Student: What surface does this minibinder cover on its target, a peptidylprolyl isomerase from Dikarya?

Target sequence: MAGRLVQVARSSLRSTTTPLSYRSFIRTFTSSSPRMGVEVKNIADGDGKNFPKKGGTVTMHYVGTLANGTKFDSSRDRGKPFVTEIGIGRVIKGWDEGVPQLSLGQKAILVCSADYAYGPRGVPGAIPPNATLNFEVELLKIN

Starting binder, 65 residues: DLKDKIIEIIEESKDADEFLEKLIKRLGLSMEQIMQMYPAFEELDESGDEEHFEEFVKVMKEVYQ

Predicted complex (target, then binder):
Amino acid sequence: MAGRLVQVARSSLRSTTTPLSYRSFIRTFTSSSPRMGVEVKNIADGDGKNFPKKGGTVTMHYVGTLANGTKFDSSRDRGKPFVTEIGIGRVIKGWDEGVPQLSLGQKAILVCSADYAYGPRGVPGAIPPNATLNFEVELLKIN
Amino acid sequence: DLKDKIIEIIEESKDADEFLEKLIKRLGLSMEQIMQMYPAFEELDESGDEEHFEEFVKVMKEVYQ
């Protein structure tokens, strides 16, 4: 693992070979598990008409909690909505796939499997390994 | 420059886990910033090639400011 990142850094200074296609192939094969994904649990209906488009901008509030209910992040606590392009890899996969299913004004819980969030690594100091995450989201604006 | 800092942290790290931990700590990244950079980090970790490294640096420049 560390050897690949170190190789990449040194490759930025010169051309090099990479053992990476084998690892990418293995990961693709293993990731075909049917239990991975995002589940959308509706809380309050949106307009049922306006849905985010791939690459479009969304403005939303979110509260993220671990499976045990511990809050790890909240745009509501910051008092500032989160703005991002959606569906193009600017946020975790659970959001990229889950948020486009929401219509304008909808409030829902996105239940993101670890593979659609931060995986077996987690985030040091915040997200444990292999954590399923719950995001209570509200879609405030579509641009 | 941010690219040089990222290279330095990679070279100091024994694996991707240590790299991520040091990156977050040294740059003081928020959970919001981590969410925004994580897809590019994950692709870099999976591929380990120069193209994904340059994309990761580009994403970090946008996210870190």
């Amino acid at each position: 693992m560390a050897g690949r990142l170190v190789q990449v850094a040194r490759s930025s200074l010169r051309s090099t070979t990479t053992p990476l296609s084998y690892r990418s192939f293995i990961r693709t094969f293993t990731s075909s598990s049917p239990r991975m994904g995002v589940e959308v649990k509706n809380i309050a209906d949106g307009d049922g008409k306006n849905f985010p488009k791939k690459g479009g901008t969304v403005t939303m509030h979110y509260v993220g909690t671990l499976a045990n209910g511990t809050k790890f992040d909240s745009s509501r606590d910051r008092g500032k909505p989160f703005v991002t392009e959606i569906g193009i890899g600017r946020v975790i996969k659970g959001w990229d796939e889950g948020v486009p299913q929401l219509s304008l004004g909808q409030k829902a819980i996105l239940v993101c499997s670890a593979d659609y969030a931060y995986g077996p690594r987690g985030v040091p100091g915040a997200i444990p390994p292999n954590a399923t995450l719950n995001f209570e989201v509200e879609l405030l604006k579509i641009n | 420059d941010l690219k040089d800092k990222i290279i330095e942290i990679i070279e100091e790290s024994k694996d991707a886990d240590e790299f991520l931990e040091k990156l977050i700590k040294r740059l003081g990244l928020s959970m919001e910033q981590i969410m925004q950079m994580y897809p590019a980090f994950e692709e870099l970790d999976e591929s380990g090639d120069e193209e994904h490294f340059e994309e990761f640096v580009k994403v970090m420049k946008e996210v870190y400011q």

Tutor: The binder's third helix lies across a hydrophobic pocket lined by target Phe72, Phe82, Val91, Ile92, Trp95 and Tyr118. Its second helix meets the target loop carrying Arg121 and Pro124, and several side chains reach target Leu5, near the N-terminus. All the structures and binding effects here are computed, and would need experiments to confirm them.

Student: The first round is D15I/M35V/D45Q. In the binder's third helix, Met35 sits against target Val91, Ile92, Trp95 and Phe135, and Asp45 forms a salt bridge with target Arg121. Binder Asp15, in a loop, has no steady contact. What happens?

Tutor: A large predicted loss, with no reliable placement of the binder. Valine may be too short for the pocket, and glutamine lacks aspartate's charge, but their effects cannot be separated. The start remains the working design.

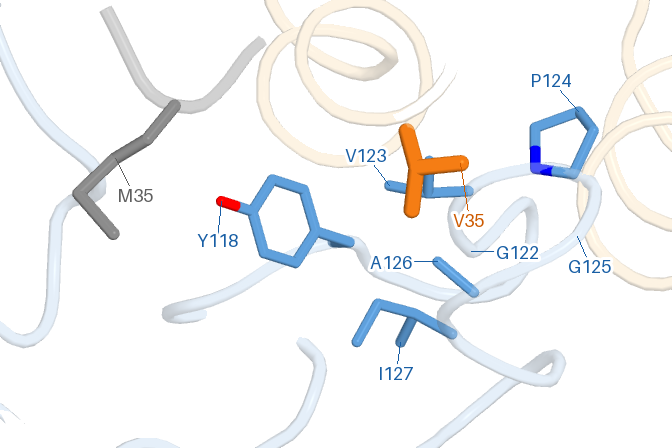
M35V near target Tyr118, Val123 and Ile127, with the old side chain gray, the new one orange and target residues blue. In every panel, a dashed line is a polar contact in that particular model; the text goes by what most predictions agree on, which may be fewer bonds.

Student: And L20E/E21D/E32Y? Binder Leu20 and Glu21, in the second helix, touch target Pro124, while third-helix Glu32 pairs with target Arg78 and leans on Phe82.

Tutor: This is predicted to weaken binding greatly, leaving the bound arrangement uncertain. Putting a charge against proline's nonpolar ring and removing a salt bridge are both plausible costs.

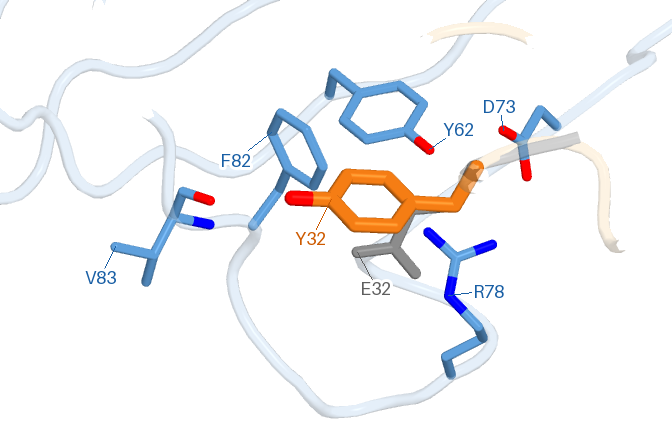
E32Y with target Asp73, Arg78 and Phe82.

Student: What about F19W/D49A/E55Q? The binder's second-helix Phe19 meets target Leu5, its loop Asp49 grazes target Val8, and its fourth-helix Glu55 has no lasting contact.

Tutor: Predicted binding is about unchanged, so the working design stays. The binder shifts, none of the new residues holds a contact, and binder Leu20 and Leu44 leave target Pro124 and Leu5, respectively. Those contacts appear dispensable in this arrangement.

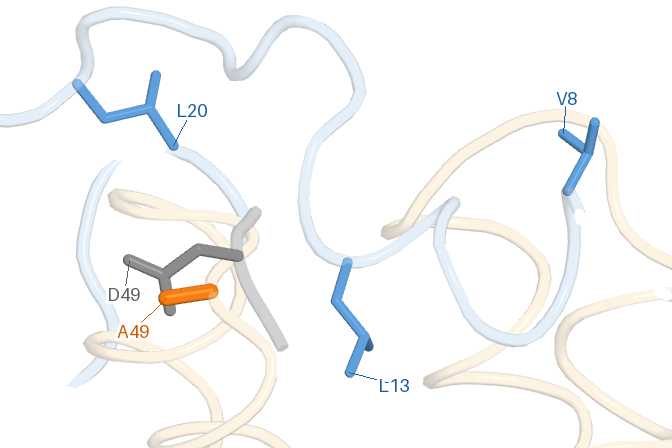
D49A with target Val8 and Leu13.

Student: Next is M35L/M37F/G48P. Binder Met35 occupies the pocket, nearby Met37 has no steady partner, and loop Gly48 brushes target Arg4 and Val8.

Tutor: The set is predicted to strengthen binding and becomes the working design. With the binder repositioned, Leu35 contacts target Phe82, Ile92 and Trp95, and binder Met31 adds target Val123. Neither Phe37 nor Pro48 steadily engages the target. Leucine may fill the pocket with less flexibility to lose, though the other mutations could contribute indirectly.

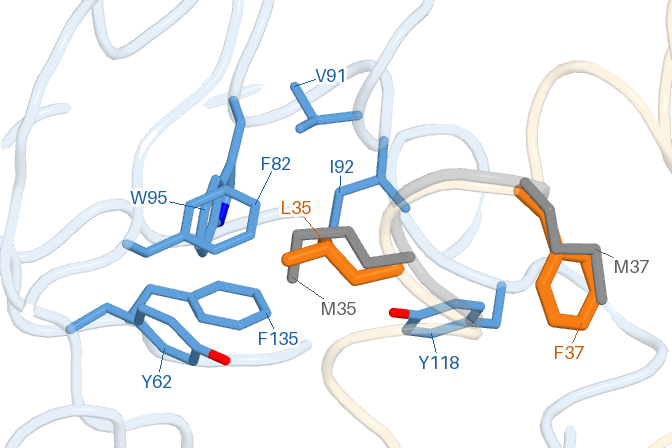
M35L/M37F with target Phe82, Ile92 and Trp95.

Student: M31F/Q36F/F41L all fall in the third helix. Met31 touches target Phe72, Asp73, Tyr118, Val123 and Ile127; binder Gln36 lies on target Phe82, and binder Phe41 on target Arg121. How does that fare?

Tutor: It is expected to be a much weaker binder, and no dependable complex emerges. The new rings may fit poorly, or leucine may cover the arginine less well than a flat ring does.

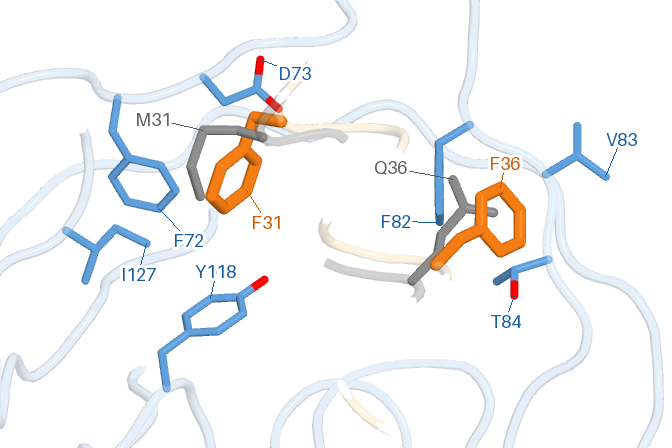
M31F/Q36F with target Phe72, Phe82 and Tyr118.

Student: Then E11P/D15N/L35R? Binder Glu11 and Asp15 lack steady contacts, while Leu35 sits among target Phe82, Ile92 and Trp95.

Tutor: The predicted loss is large, with no trustworthy pose. Burying arginine's charge among hydrophobic residues is probably costly, and proline could also disturb the binder's first helix.

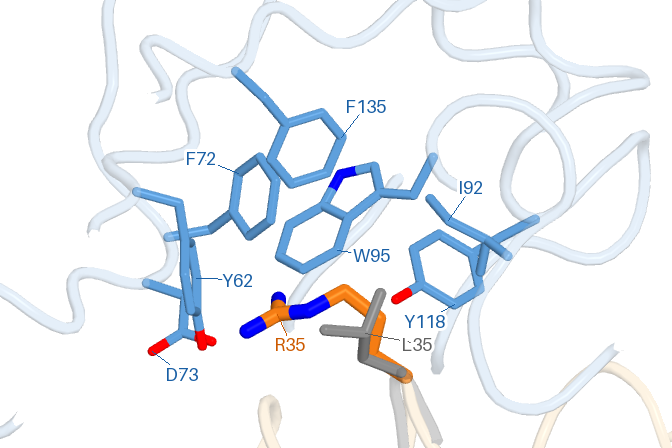
L35R with target Tyr62, Ile92 and Trp95.

Student: In L20K/P48E/E62D, binder Leu20 currently rests on target Arg121 and Pro124, binder Pro48 has no firm contact, and fourth-helix Glu62 pairs with target Arg90. What follows?

Tutor: The mutations are predicted to weaken binding sharply. Lys20 hydrogen-bonds to the backbone of target Gly122, Asp62 keeps the salt bridge, and Glu48 finds no partner. But the binder shifts, taking its Met31 off target Tyr118 and Val123, and its Phe41 off target Arg121. The new bond seemingly cannot repay the lost packing.

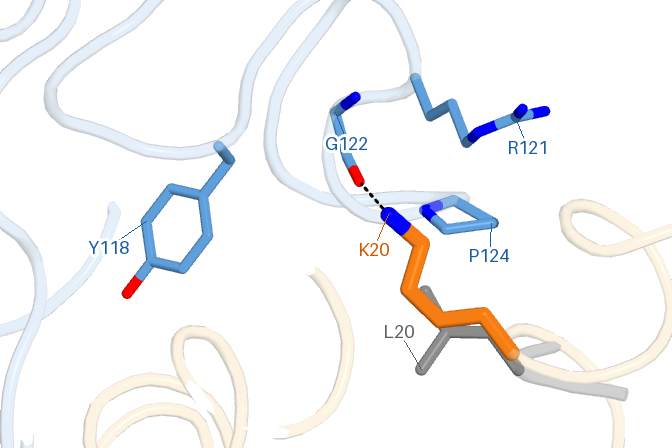
L20K with target Arg121, Gly122 and Pro124.

Student: How about I10A/M31F/Q36Y? The binder's first-helix Ile10 has no steady contact at this stage, its Met31 lies between target Phe72 and the Val123 loop, and its Gln36 touches target Phe82.

Tutor: A large predicted loss. Ala10 stays out of contact, Phe31 keeps methionine's partners and adds target Ala126, and Tyr36 keeps target Phe82 while bonding to the Val83 backbone. The shifted binder also brings Leu35 to target Tyr62 and Phe53 to target Leu5. These richer contacts do not explain the result.

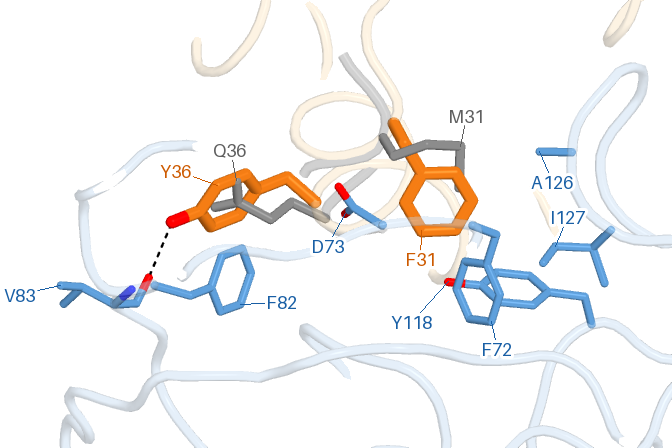
M31F/Q36Y with target Phe72, Phe82, Val83 and Ala126.

Student: And D15Y/E32D/L44I? Binder Asp15 and third-helix Leu44 hold no contacts now. Binder Glu32 lies against target Arg78 and Phe82, pairs with that arginine, and bonds through its backbone to target Asp73.

Tutor: This variant is expected to be a far weaker binder, and its placement is unresolved. Aspartate keeps the charge but may lack the reach, although the other mutations could share responsibility.

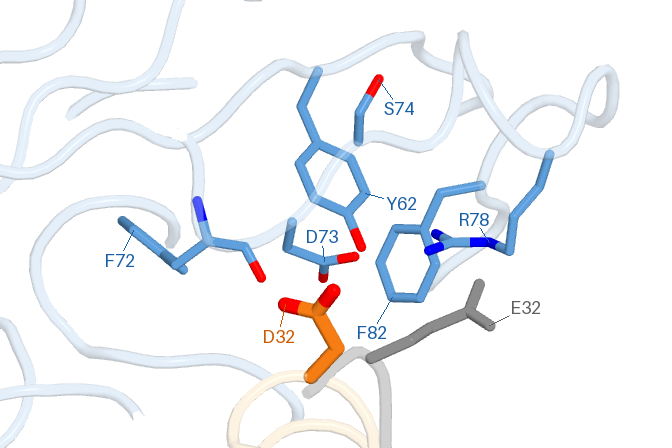
E32D with target Asp73, Arg78 and Phe82.

Student: The next round is E11D/A16L/I34P. Binder Glu11 has no regular partner, second-helix Ala16 just reaches target Arg121, and third-helix Ile34 rests on target Val123.

Tutor: A predicted gain, and all three mutations enter the working design. Leu16 lies against target Arg121, Asp11 grazes target Arg4, and Pro34 only brushes target Tyr118 and Val123. As the binder resettles, its Leu35 gains target Tyr62 and a backbone hydrogen bond to target Tyr118. Binder Asp17 moves its packing from target Arg121 to Pro124, which binder Glu21 releases. Leucine may cover the arginine's nonpolar stem, and proline may reseat the helix, but neither is tested alone.

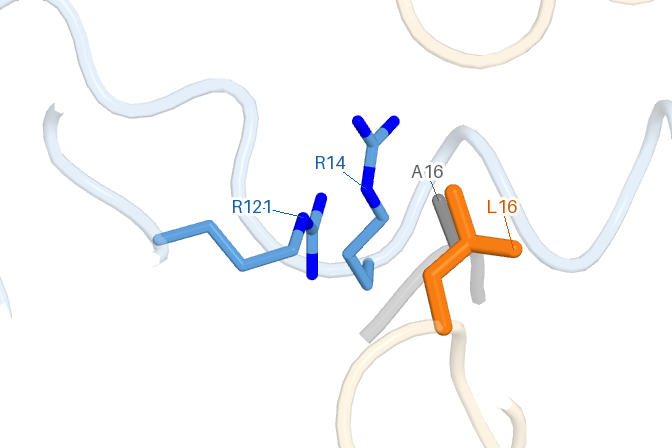
A16L with target Arg14 and Arg121.

Student: What does I7V/L35N/P48Q do? Binder Leu35 now touches target Tyr62, Phe82, Val91, Ile92 and Trp95, with backbone bonds to Ile92 and Tyr118. Binder Pro48 meets target Ala9, and first-helix Ile7 has no steady contact.

Tutor: It is predicted to weaken binding. Asn35 keeps the backbone bonds, still touches target Ile92 and Trp95, and adds a bond to the Ile92 backbone, but loses leucine's other partners. Gln48 leaves target Ala9 to binder Ile10, Val7 stays unengaged, and binder Tyr38 loses a bond to target Gly122. A small polar residue probably underfills the pocket.

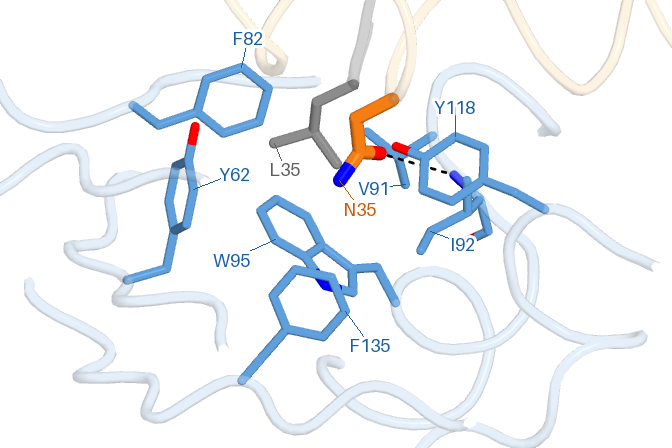
L35N with target Tyr62, Phe82, Ile92 and Trp95.

Student: And L20M/Y38N/E50P? Binder Leu20 covers target Arg121 and Pro124. Third-helix Tyr38 lies on target Tyr118 and bonds to the backbones of Tyr118 and Gly122, while fourth-helix Glu50 skims target Leu5.

Tutor: The predicted loss is severe, without a credible bound position. Asparagine probably cannot span tyrosine's distance to that backbone, and the other mutations may add to the cost.

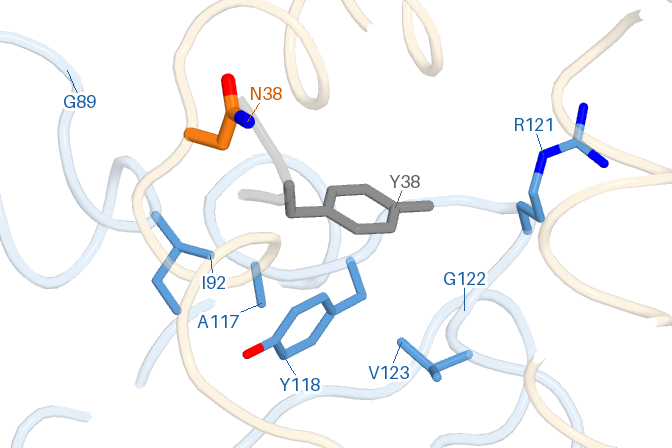
Y38N with target Tyr118, Arg121 and Gly122.

Student: Now P39D/F41M/P48V. The binder's third-helix Pro39 sits on target Gly89 and Val91, its Phe41 on target Arg121, and its Pro48 on target Ala9.

Tutor: That is expected to be a much weaker binder, too uncertain in position to assign contacts. Aspartate brings charge to a nonpolar contact, and replacing both prolines may loosen the binder's local shape.

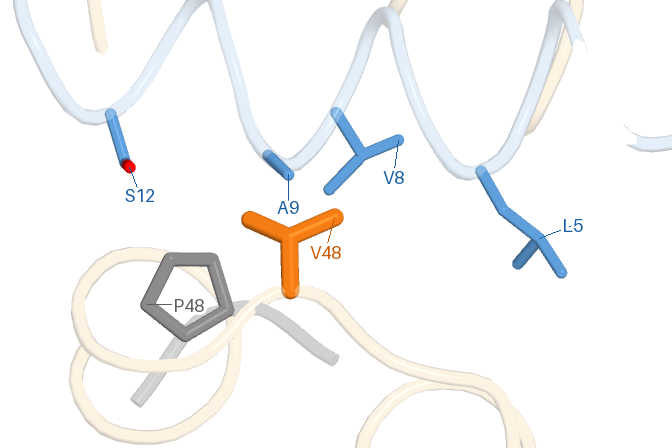
P48V with target Leu5, Val8 and Ala9.

Student: What of I10V/L35Q/D45E? Binder Ile10 touches target Val8, Leu35 fills the pocket, and Asp45 pairs with target Arg121.

Tutor: Together they are predicted to weaken binding greatly. Val10 moves to target Leu5, and Glu45 retains the salt bridge. Gln35 keeps the backbone bonds and hydrogen-bonds to target Tyr62, but its packing shrinks to target Trp95. A polar bond again seems a poor trade for hydrophobic contact.

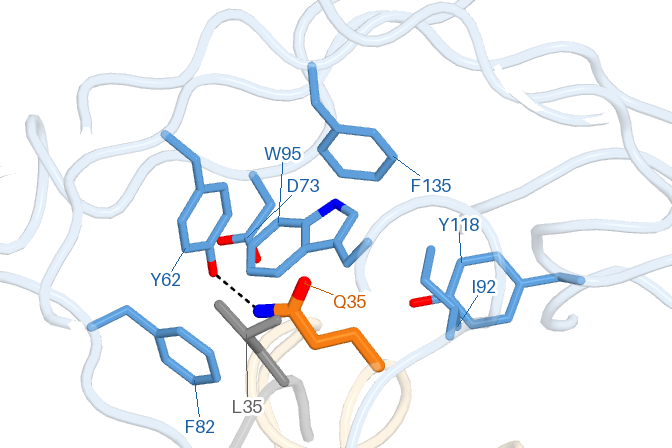
L35Q with target Tyr62, Ile92 and Trp95.

Student: How does D15E/L20I/M31L turn out? Binder Asp15 has no stable contact, Leu20 meets target Arg121 and Pro124, and binder Met31 reaches target Phe72, Asp73, Tyr118, Val123, Ala126 and Ile127.

Tutor: A large predicted loss, despite the conservative chemistry. Glu15 remains unengaged, Ile20 keeps only target Pro124, and Leu31 only target Phe72, Asp73 and Ala126. Binder Leu35, Tyr38 and Pro48 also lose target Val91, Gly122 and Ala9, respectively. Shape appears to matter: unbranched methionine may thread where leucine cannot.

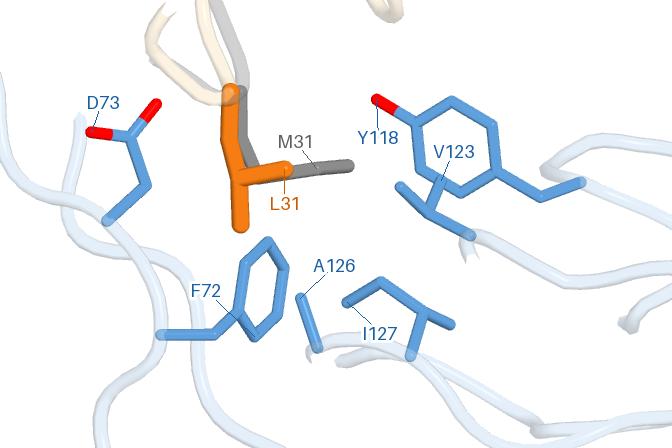
M31L with target Phe72, Tyr118, Val123 and Ile127.

Student: And L16A/L35Q/D45E? Binder Leu16 and Asp45 meet target Arg121, through packing and charge respectively, and binder Leu35 is in the pocket.

Tutor: It is expected to be a far weaker binder, with no settled pose. L35Q/D45E appears in both this loss and an earlier one, casting suspicion on that pair, while alanine probably gives up packing on the arginine.

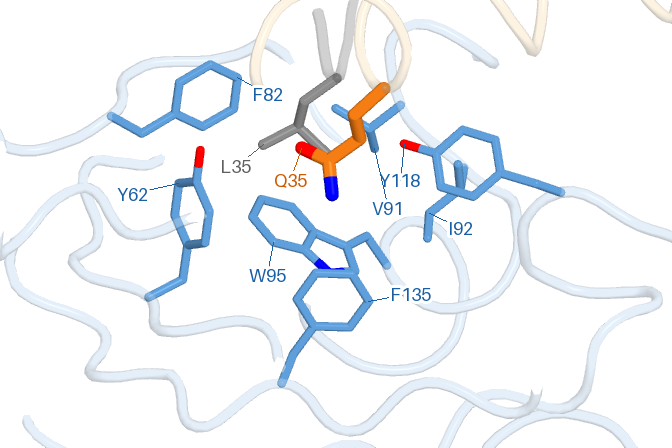
L35Q with target Phe82, Val91 and Trp95.

Student: What about I7V/D17Y/F53D? Binder Ile7 lacks a steady partner, Asp17 pairs with target Arg121 and touches Pro124, and the binder's fourth-helix Phe53 rests on target Leu5.

Tutor: These are predicted to weaken binding heavily, and the complex is poorly defined. Tyrosine cannot form the salt bridge, and aspartate is probably a poor neighbor for leucine.

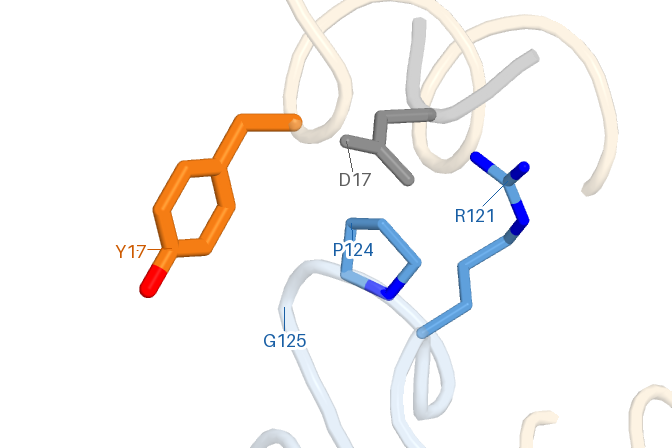
D17Y with target Arg121, Pro124 and Gly125.

Student: Which design comes out best overall?

Tutor: The one carrying M35L/M37F/G48P and E11D/A16L/I34P. It is expected to be a stronger binder than the start, and its interface is modelled with confidence.

Final sequence: DLKDKIIEIIDESKDLDEFLEKLIKRLGLSMEQPLQFYPAFEELDESPDEEHFEEFVKVMKEVYQ

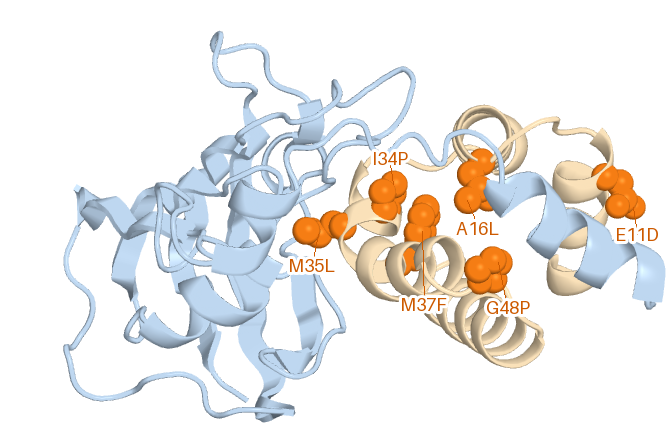
The final complex, with the target pale blue, the binder pale orange and side chains that differ from the start as orange spheres.

Student: So what does this target want from a binder?

Tutor: The predictions favor a third helix with closely fitting hydrophobic side chains: leucine at 35 among target Tyr62, Phe82, Ile92 and Trp95, and methionine at 31 between target Phe72 and the Val123 loop. Around them, they favor keeping Glu32 for target Arg78, Tyr38 for the target's Tyr118 and Gly122 backbone, and Pro39 against target Val91. Target Arg121 is best served by packing from binder Leu16, Leu20 and Phe41, plus negative charge from Asp17 and Asp45.

They disfavor polar, charged or undersized residues at binder position 35, leucine or phenylalanine at 31, replacing Leu20, and trading packing for an extra hydrogen bond. Since every round changes several residues, each preference remains an inference.